Shaping a minibinder against maleamate amidohydrolase

A site made of loops and short stretches of helix poses a mixed chemical problem. Its proline and aromatic rings offer nonpolar surface, while its exposed backbone and charged side chains need polar partners if water is displaced. A 90-residue minibinder faced such a site on maleamate amidohydrolase from Alphaproteobacteria. All structures and binding effects described here were inferred by computation, and none was measured.

Target sequence: MTKTALIVVDMQNSFLHPDGENFYPVAPEVIEPVRGLIRAAEEGSAIIVHVCDRHREGFADFEQPRLPVHCISGGFNAEFFEGFGPQGRAREILITKRRYSAFFATELALFLNEQGVKRVVICGVKTNVCVRATATDAFANGFAVNVVGPAVNTNRPNLGEASLEDIDRYIGKVVDLETAKDLLA

Starting binder: MGLFYYFLIDAWQYPDGNPALNKDLRELLKAYAKDPDGDDEENIRRLIAVMRKHGVSEDEIAEAYQQGEAAYEEARRTGKDLSKLLKYVR

Computed backbone of the complex, before any changes:
Amino acid sequence: MTKTALIVVDMQNSFLHPDGENFYPVAPEVIEPVRGLIRAAEEGSAIIVHVCDRHREGFADFEQPRLPVHCISGGFNAEFFEGFGPQGRAREILITKRRYSAFFATELALFLNEQGVKRVVICGVKTNVCVRATATDAFANGFAVNVVGPAVNTNRPNLGEASLEDIDRYIGKVVDLETAKDLLA
Amino acid sequence: MGLFYYFLIDAWQYPDGNPALNKDLRELLKAYAKDPDGDDEENIRRLIAVMRKHGVSEDEIAEAYQQGEAAYEEARRTGKDLSKLLKYVR
């Protein structure tokens, strides 16, 4: 049985709530698919990794010229959208990040290696930004990568499709919900 | 759901790096959610004005409109219904 982690990327008010600073109207379409994957992981044996984007108020941040101030720690935008984030499950962690990839400058690779994880299943937002960067780094760290097509999206559909094509060609596999749930069993 | 809603959805391709545009689009969506049977033509004019205000080019506006028309026609053809997204807007 291949040890697997579900990586849930940035299911935060910033993107999903209509008052979120980076809201886009199709973002909520991933809510039910992602909930289903979390449930499958909880019922199975996979480790659940909640990833949230958090930035410090009052300090220079290299992302700001491209993505003006967002997900300030302690603020509404950085909070998980209702029903997401840690829930006290047995096999569950939180990773905070300040750049696109869940791996960059975080403990994620160290943690997954210590748990003997060999495979990741990635969902959340946005396909062409944080999801893509996370998938790329997971590959670079030697994990088998699966991105769940129906459980990722972006406000840039052409870039989303291109990113999924690159992922499927060079990084890992783009899978459907049924396949993803089987991997999490 | 009329053409305005689908055009509005596609306008969201442009606010990356432009939070002021994103904010104005969110206000249009909230107003639409409160009055979805409103004047579709007037709402389209407001959306175009918002896009121009924030520097979206005429070619990009036309492209978003075309994409909105295509999405609207696809929704009618396939039964795909984006109106369910309105429950997440207040």

In the starting model, the binder's W12 lay against target F23, Y24 and P25, and binder N22 and R26 hydrogen-bonded to the nearby target backbone. Binder D16 and K30 formed salt bridges with target K126 and D19, respectively, while binder L85 and Y88 met the target stretch from V26 to I31. Each round made one mutation in the incumbent, the best binder design up to that point.

Round 1 made D16E, which was expected to leave the complex about as stable as before. In the loop after the binder's first helix, glutamate kept the aspartate's salt bridge to target K126 and hydrogen bond to target N155. The extra methylene was apparently tolerated in this setting but offered no clear benefit, so the starting design remained the incumbent.

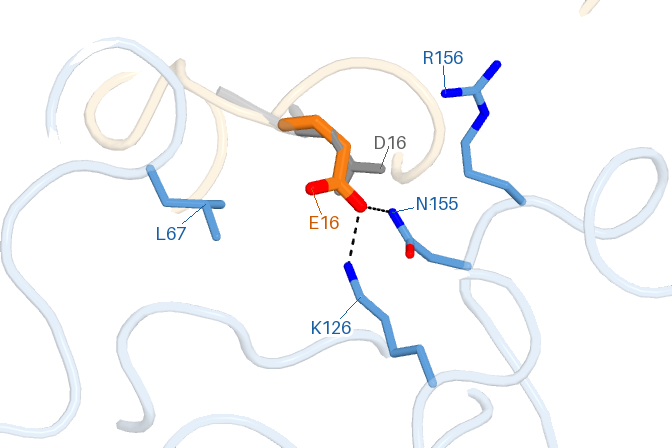
D16E is shown with the old side chain in gray, the new one in orange, and target L67, K126, N155 and R156 in blue. The close-ups each come from a single predicted structure, whose polar contacts are dashed; the text follows the consensus of the predictions, so the two can differ.

In round 2, the predicted affinity of the L29R variant sank far below the incumbent's. The leucine, in the binder's second helix, had rested against target F23. The arginine variant could not be placed reliably, so its contacts were unknown, although putting a charge against a nonpolar ring was a plausible cause. Leucine stayed.

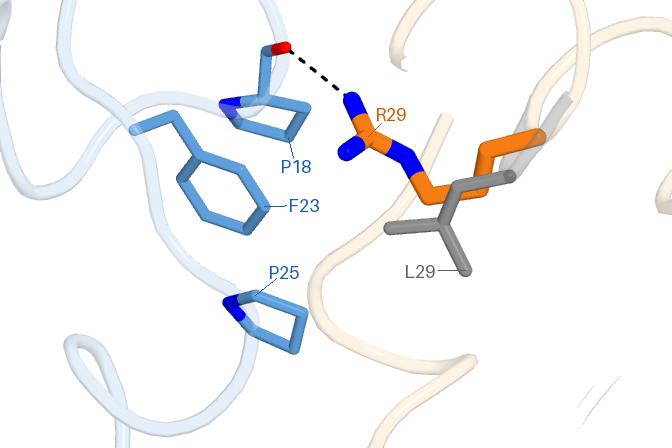
L29R is shown with target P18, F23 and P25.

With D10Y in round 3, the binder's modelled hold on the target tightened. The aspartate in the first helix had no lasting partner on the target, whereas tyrosine lay against target P157. Aromatic faces pair well with proline rings, which probably contributed to the gain. Binder I9, L85 and Y88 also picked up contacts with target V26, P28 and F81, respectively. D10Y was carried forward.

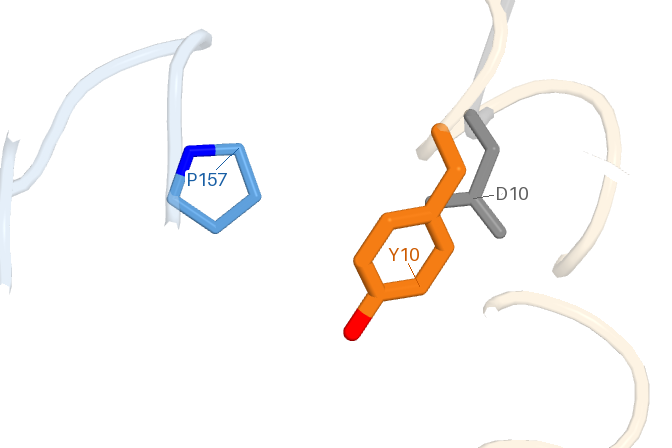
D10Y is shown with target P157.

The I9W variant of round 4, set against the new incumbent, was predicted to be a weaker binder. Tryptophan at this first-helix position touched target P25 and V26, just as isoleucine had. Meanwhile, binder K30, L85 and Y88 lost contact with target P18, P28 and F81. The larger ring may have disturbed the surrounding fit without finding a new partner, and it was dropped.

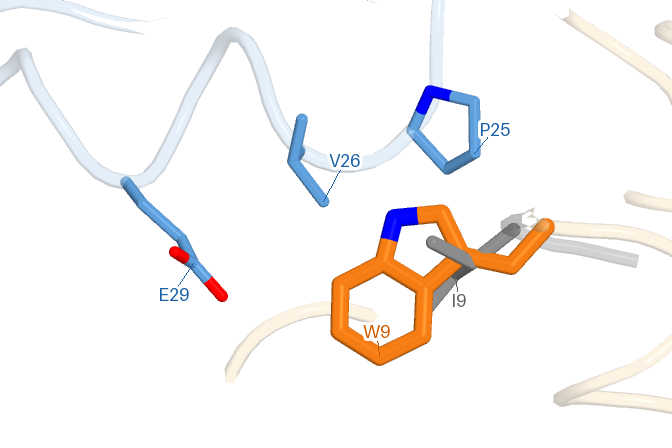
I9W is shown with target P25, V26 and E29.

Carrying Q67N in round 5, the design was predicted to bind more strongly than the incumbent. Both the old amide and the shorter new one, in the fourth helix, only grazed target N158, so the local contacts did not explain the result. Binder Y5 and L29 newly reached target P25, hinting at an indirect effect. Q67N joined D10Y in the incumbent.

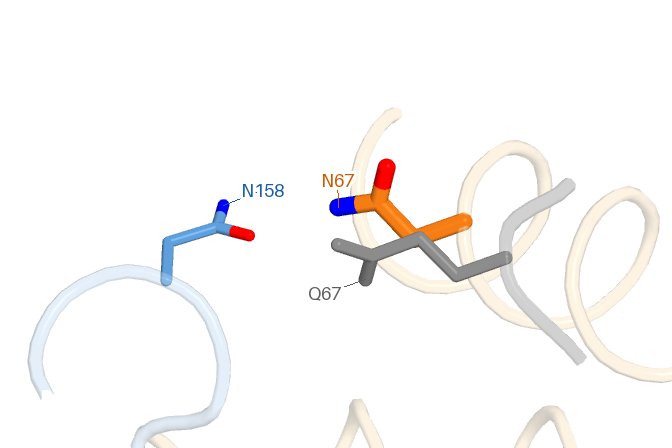
Q67N is shown with target N158.

Round 6 brought G17W, which was expected to weaken the complex. The binder's loop glycine had only brushed target R66 and P68. Tryptophan settled against target E21 and P68, but the binder shifted, gaining some backbone hydrogen bonds while its Y5, I9 and W12 lost touch with target P25, V26 and Y24. The new contacts apparently did not repay that disturbance, and glycine was retained.

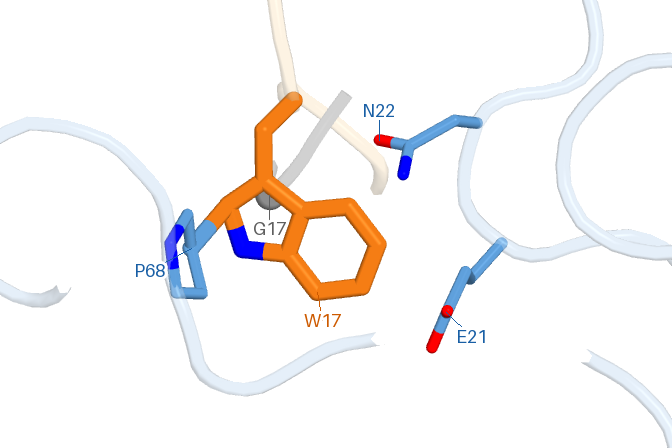
G17W is shown with target E21, N22 and P68, with the old binder laid onto the new pose.

In round 7, the computed affinity of the K80E variant fell far below the incumbent's. The lysine, in the loop before the fifth helix, had scarcely reached target E29. Glutamate put a negative charge close to that carboxylate, making repulsion the likely cause, since charges interact even without close packing. The mutation was discarded.

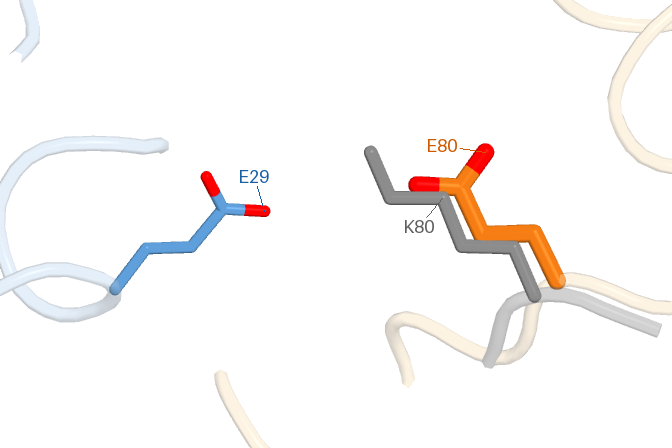
K80E is shown with target E29.

With V89Y in round 8, the binder's predicted grip became firmer. Valine in the fifth helix had made only glancing contact with target P18 and F23. Tyrosine reached across to target F23 and P25 and hydrogen-bonded to the backbone of P25, although binder Y5 lost its contact with that proline. A ring tipped with a hydroxyl seemed well suited to nonpolar surface beside exposed backbone. The incumbent now carried D10Y, Q67N and V89Y.

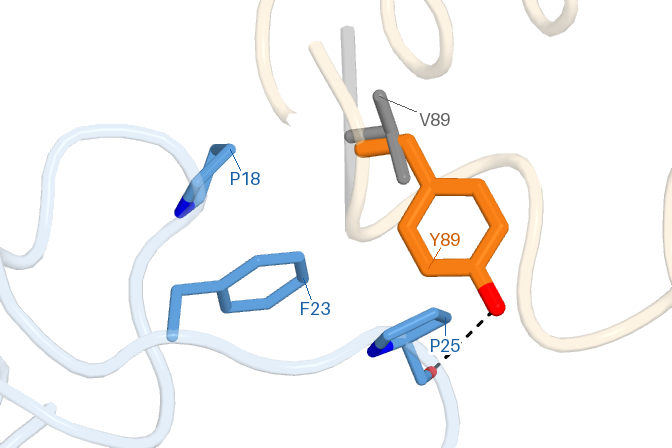
V89Y is shown with target P18, F23 and P25.

The R26K variant of round 9 was modelled as roughly equivalent in binding to the incumbent. Lysine in the second helix preserved arginine's hydrogen bond to the backbone of target G20 but not its contact with target F23. Binder N22 also switched its hydrogen bond from the backbone of target F23 to that of target E21. Either long, positive donor appeared adequate, and arginine stayed.

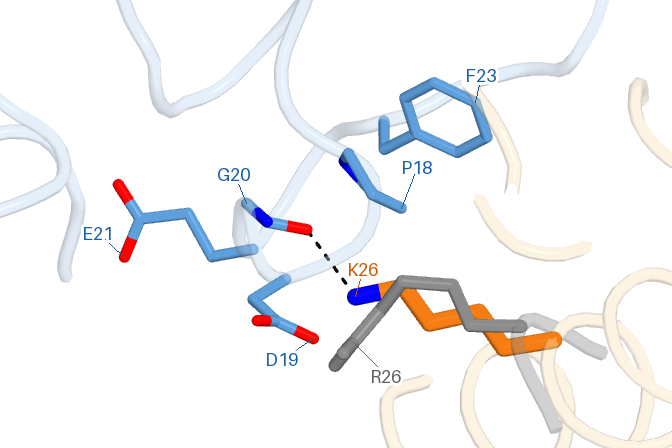
R26K is shown with target P18, D19, G20, E21 and F23.

Carrying W12R in round 10, the design was predicted to bind far more weakly than the incumbent. Arginine in the first helix kept the hydrogen bond to the backbone of target F23 and still touched target Y24 and P25. However, tryptophan's packing against F23 and the backbone hydrogen bond to target N155 disappeared, and binder D16 traded target K126 for R156. A flexible, charged donor apparently could not replace the broad indole, so tryptophan remained.

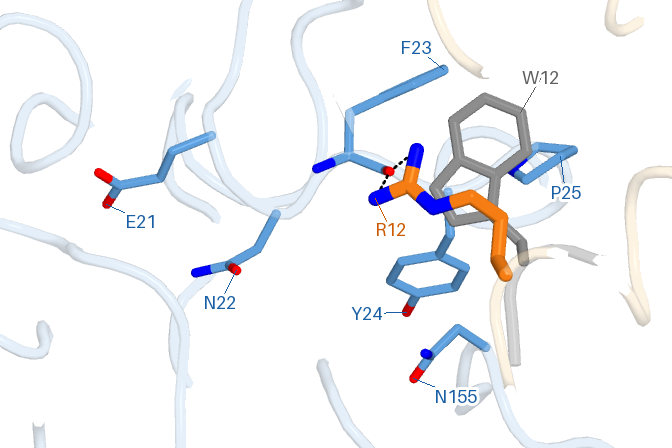
W12R is shown with target E21, N22, F23, Y24, P25 and N155.

Round 11 introduced Y10I, which was expected to make the complex less stable. Tyrosine's contact with target P157 vanished, and isoleucine found no steady substitute. Together with the original aspartate, this suggested that the position rewarded the reach of a ring more than hydrophobicity alone. Tyrosine was kept.

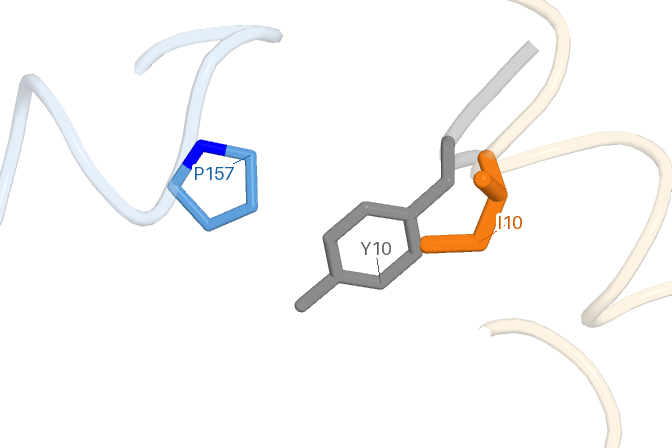
Y10I is shown with target P157.

In round 12, D16E was tried on the current incumbent, and predicted affinity dropped steeply. Glutamate kept the salt bridge to target K126 and touched target L67, but lost the hydrogen bond to target N155. The binder moved, bringing its Q13 against target N22 and F23 while its W12 let go of target Y24 and N155. A mutation that had been neutral in round 1 was therefore rejected, perhaps because the intervening changes left less room to accommodate its length.

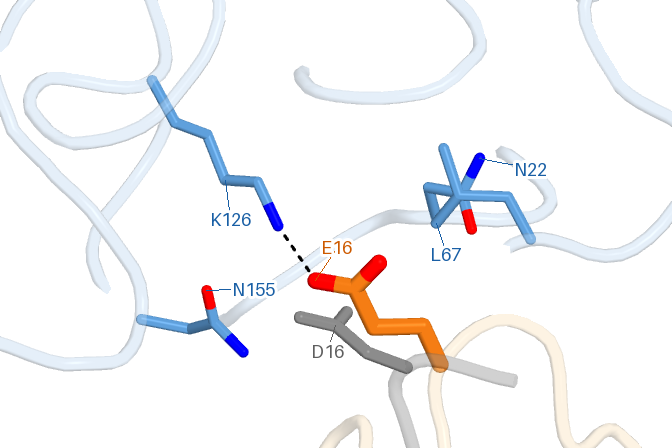
D16E is shown with target N22, L67, K126 and N155.

With Y89W in round 13, the modelled hold on the target loosened greatly. Tryptophan still covered target F23 and P25 but lacked tyrosine's hydrogen bond to the P25 backbone. No other contact changed, which pointed to the placement of the hydroxyl as important, though the extra bulk may also have mattered. The incumbent stood.

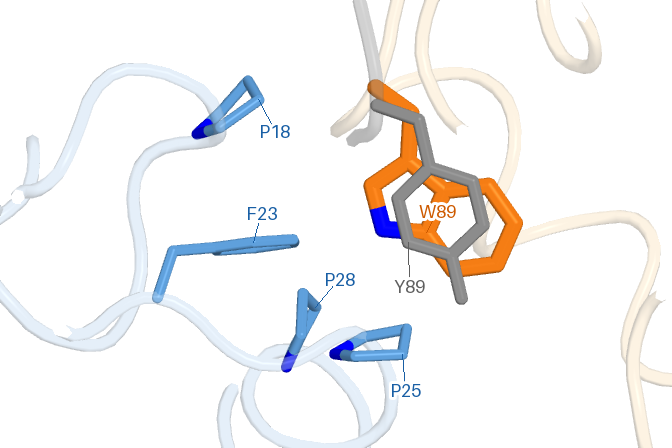
Y89W is shown with target P18, F23, P25 and P28.

The L85P variant of round 14, compared with the incumbent, was computed to be a far weaker binder. Leucine had leaned on target P28 and E29, and proline retained only E29. Proline also lacks the backbone NH used in helical hydrogen bonding, so it may have unsettled the fifth helix, which presented binder Y88 and Y89. Leucine was retained.

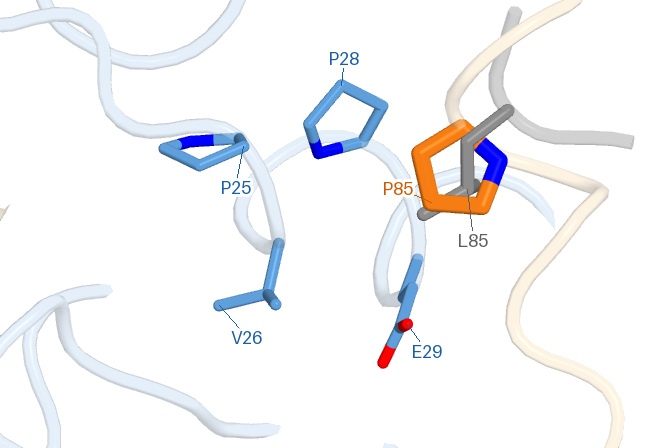
L85P is shown with target P25, V26, P28 and E29.

Carrying Y89L in round 15, the design was expected to bind much less strongly than the incumbent. Leucine touched target F23 but lost both the packing and the hydrogen bond at target P25. Binder N22 and R26 also lost their contacts with target F23. As with valine and tryptophan, nonpolar surface seemed unable to match tyrosine's ring and hydroxyl together, and Y89 stayed.

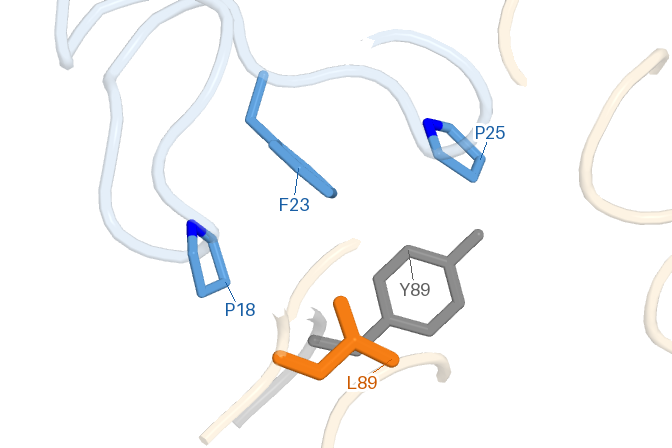
Y89L is shown with target P18, F23 and P25.

In round 16, the predicted affinity of the L29Y variant landed far beneath the incumbent's. Tyrosine met target F23 and P25 as leucine had, and contacts even appeared elsewhere, including a hydrogen bond from binder Y88 to target E32. The contacts thus did not explain the loss. Given the arginine result, the position may have had little tolerance for larger, more polar side chains. The mutation was set aside.

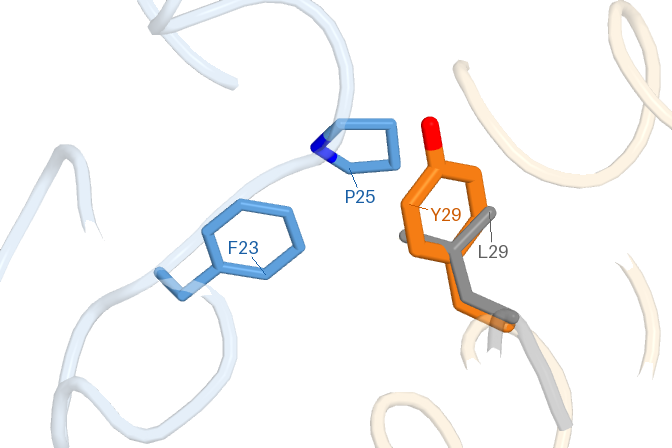
L29Y is shown with target F23 and P25.

With W12L in round 17, the binder's computed hold slackened sharply. Leucine kept only the contact with target P25, giving up those with target F23, Y24 and N155, and binder N22 lost its hydrogen bond to the F23 backbone. A new hydrogen bond from binder Q13 to target R156 evidently did not compensate. Like arginine, leucine seemed to supply only part of what tryptophan offered, and it was not adopted.

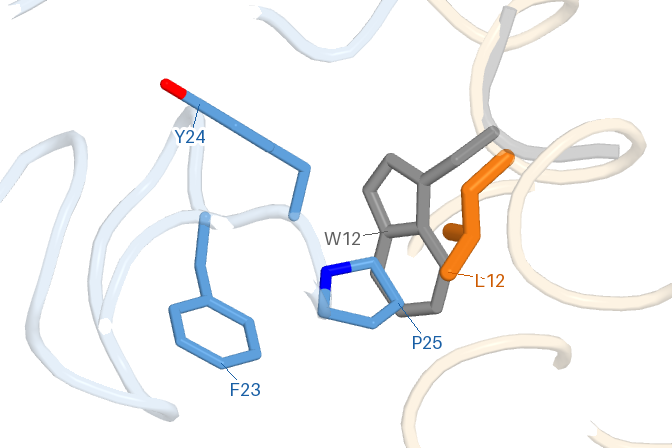
W12L is shown with target F23, Y24 and P25.

The best design overall was the incumbent established in round 8, combining D10Y, Q67N and V89Y. It was predicted to bind far better than the starting design, and its interface was modelled with confidence.

Final binder: MGLFYYFLIYAWQYPDGNPALNKDLRELLKAYAKDPDGDDEENIRRLIAVMRKHGVSEDEIAEAYQNGEAAYEEARRTGKDLSKLLKYYR

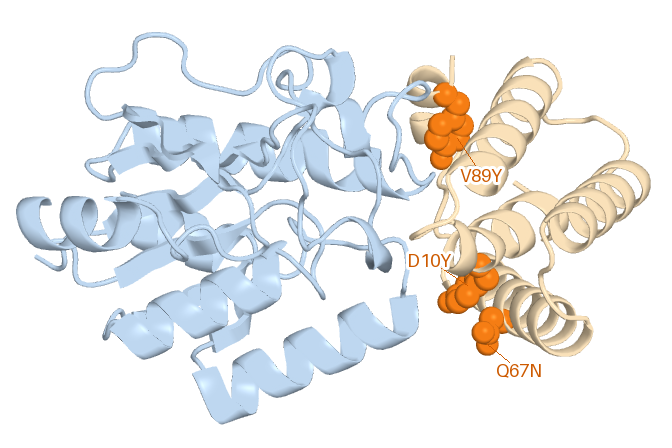
The whole final complex is shown with the target in pale blue, the binder in pale orange, and the side chains changed from the start as orange spheres.

Taken together, the predictions favored a binder that covered target F23, Y24 and P25 while hydrogen-bonding to their backbone. That meant tryptophan at binder position 12 and tyrosine at 89, each providing a ring and a polar group, supported by leucine at 29. Around this center they favored tyrosine at binder position 10 against target P157, leucine at 85 against target P28 and E29, and the short acid aspartate at 16 for target K126 and N155. Binder position 26 accepted arginine or lysine as a donor to the target G20 backbone, and asparagine was preferred at 67 for reasons that remained unclear.

The predictions disfavored tryptophan's bulk at binder positions 9 and 17, larger polar residues at 29, a helical proline at 85, and a negative charge at 80 near target E29. Above all, they favored preserving both the packing and the hydrogen bonds of binder W12 and Y89, since every replacement that kept only part of those contacts carried a large predicted cost.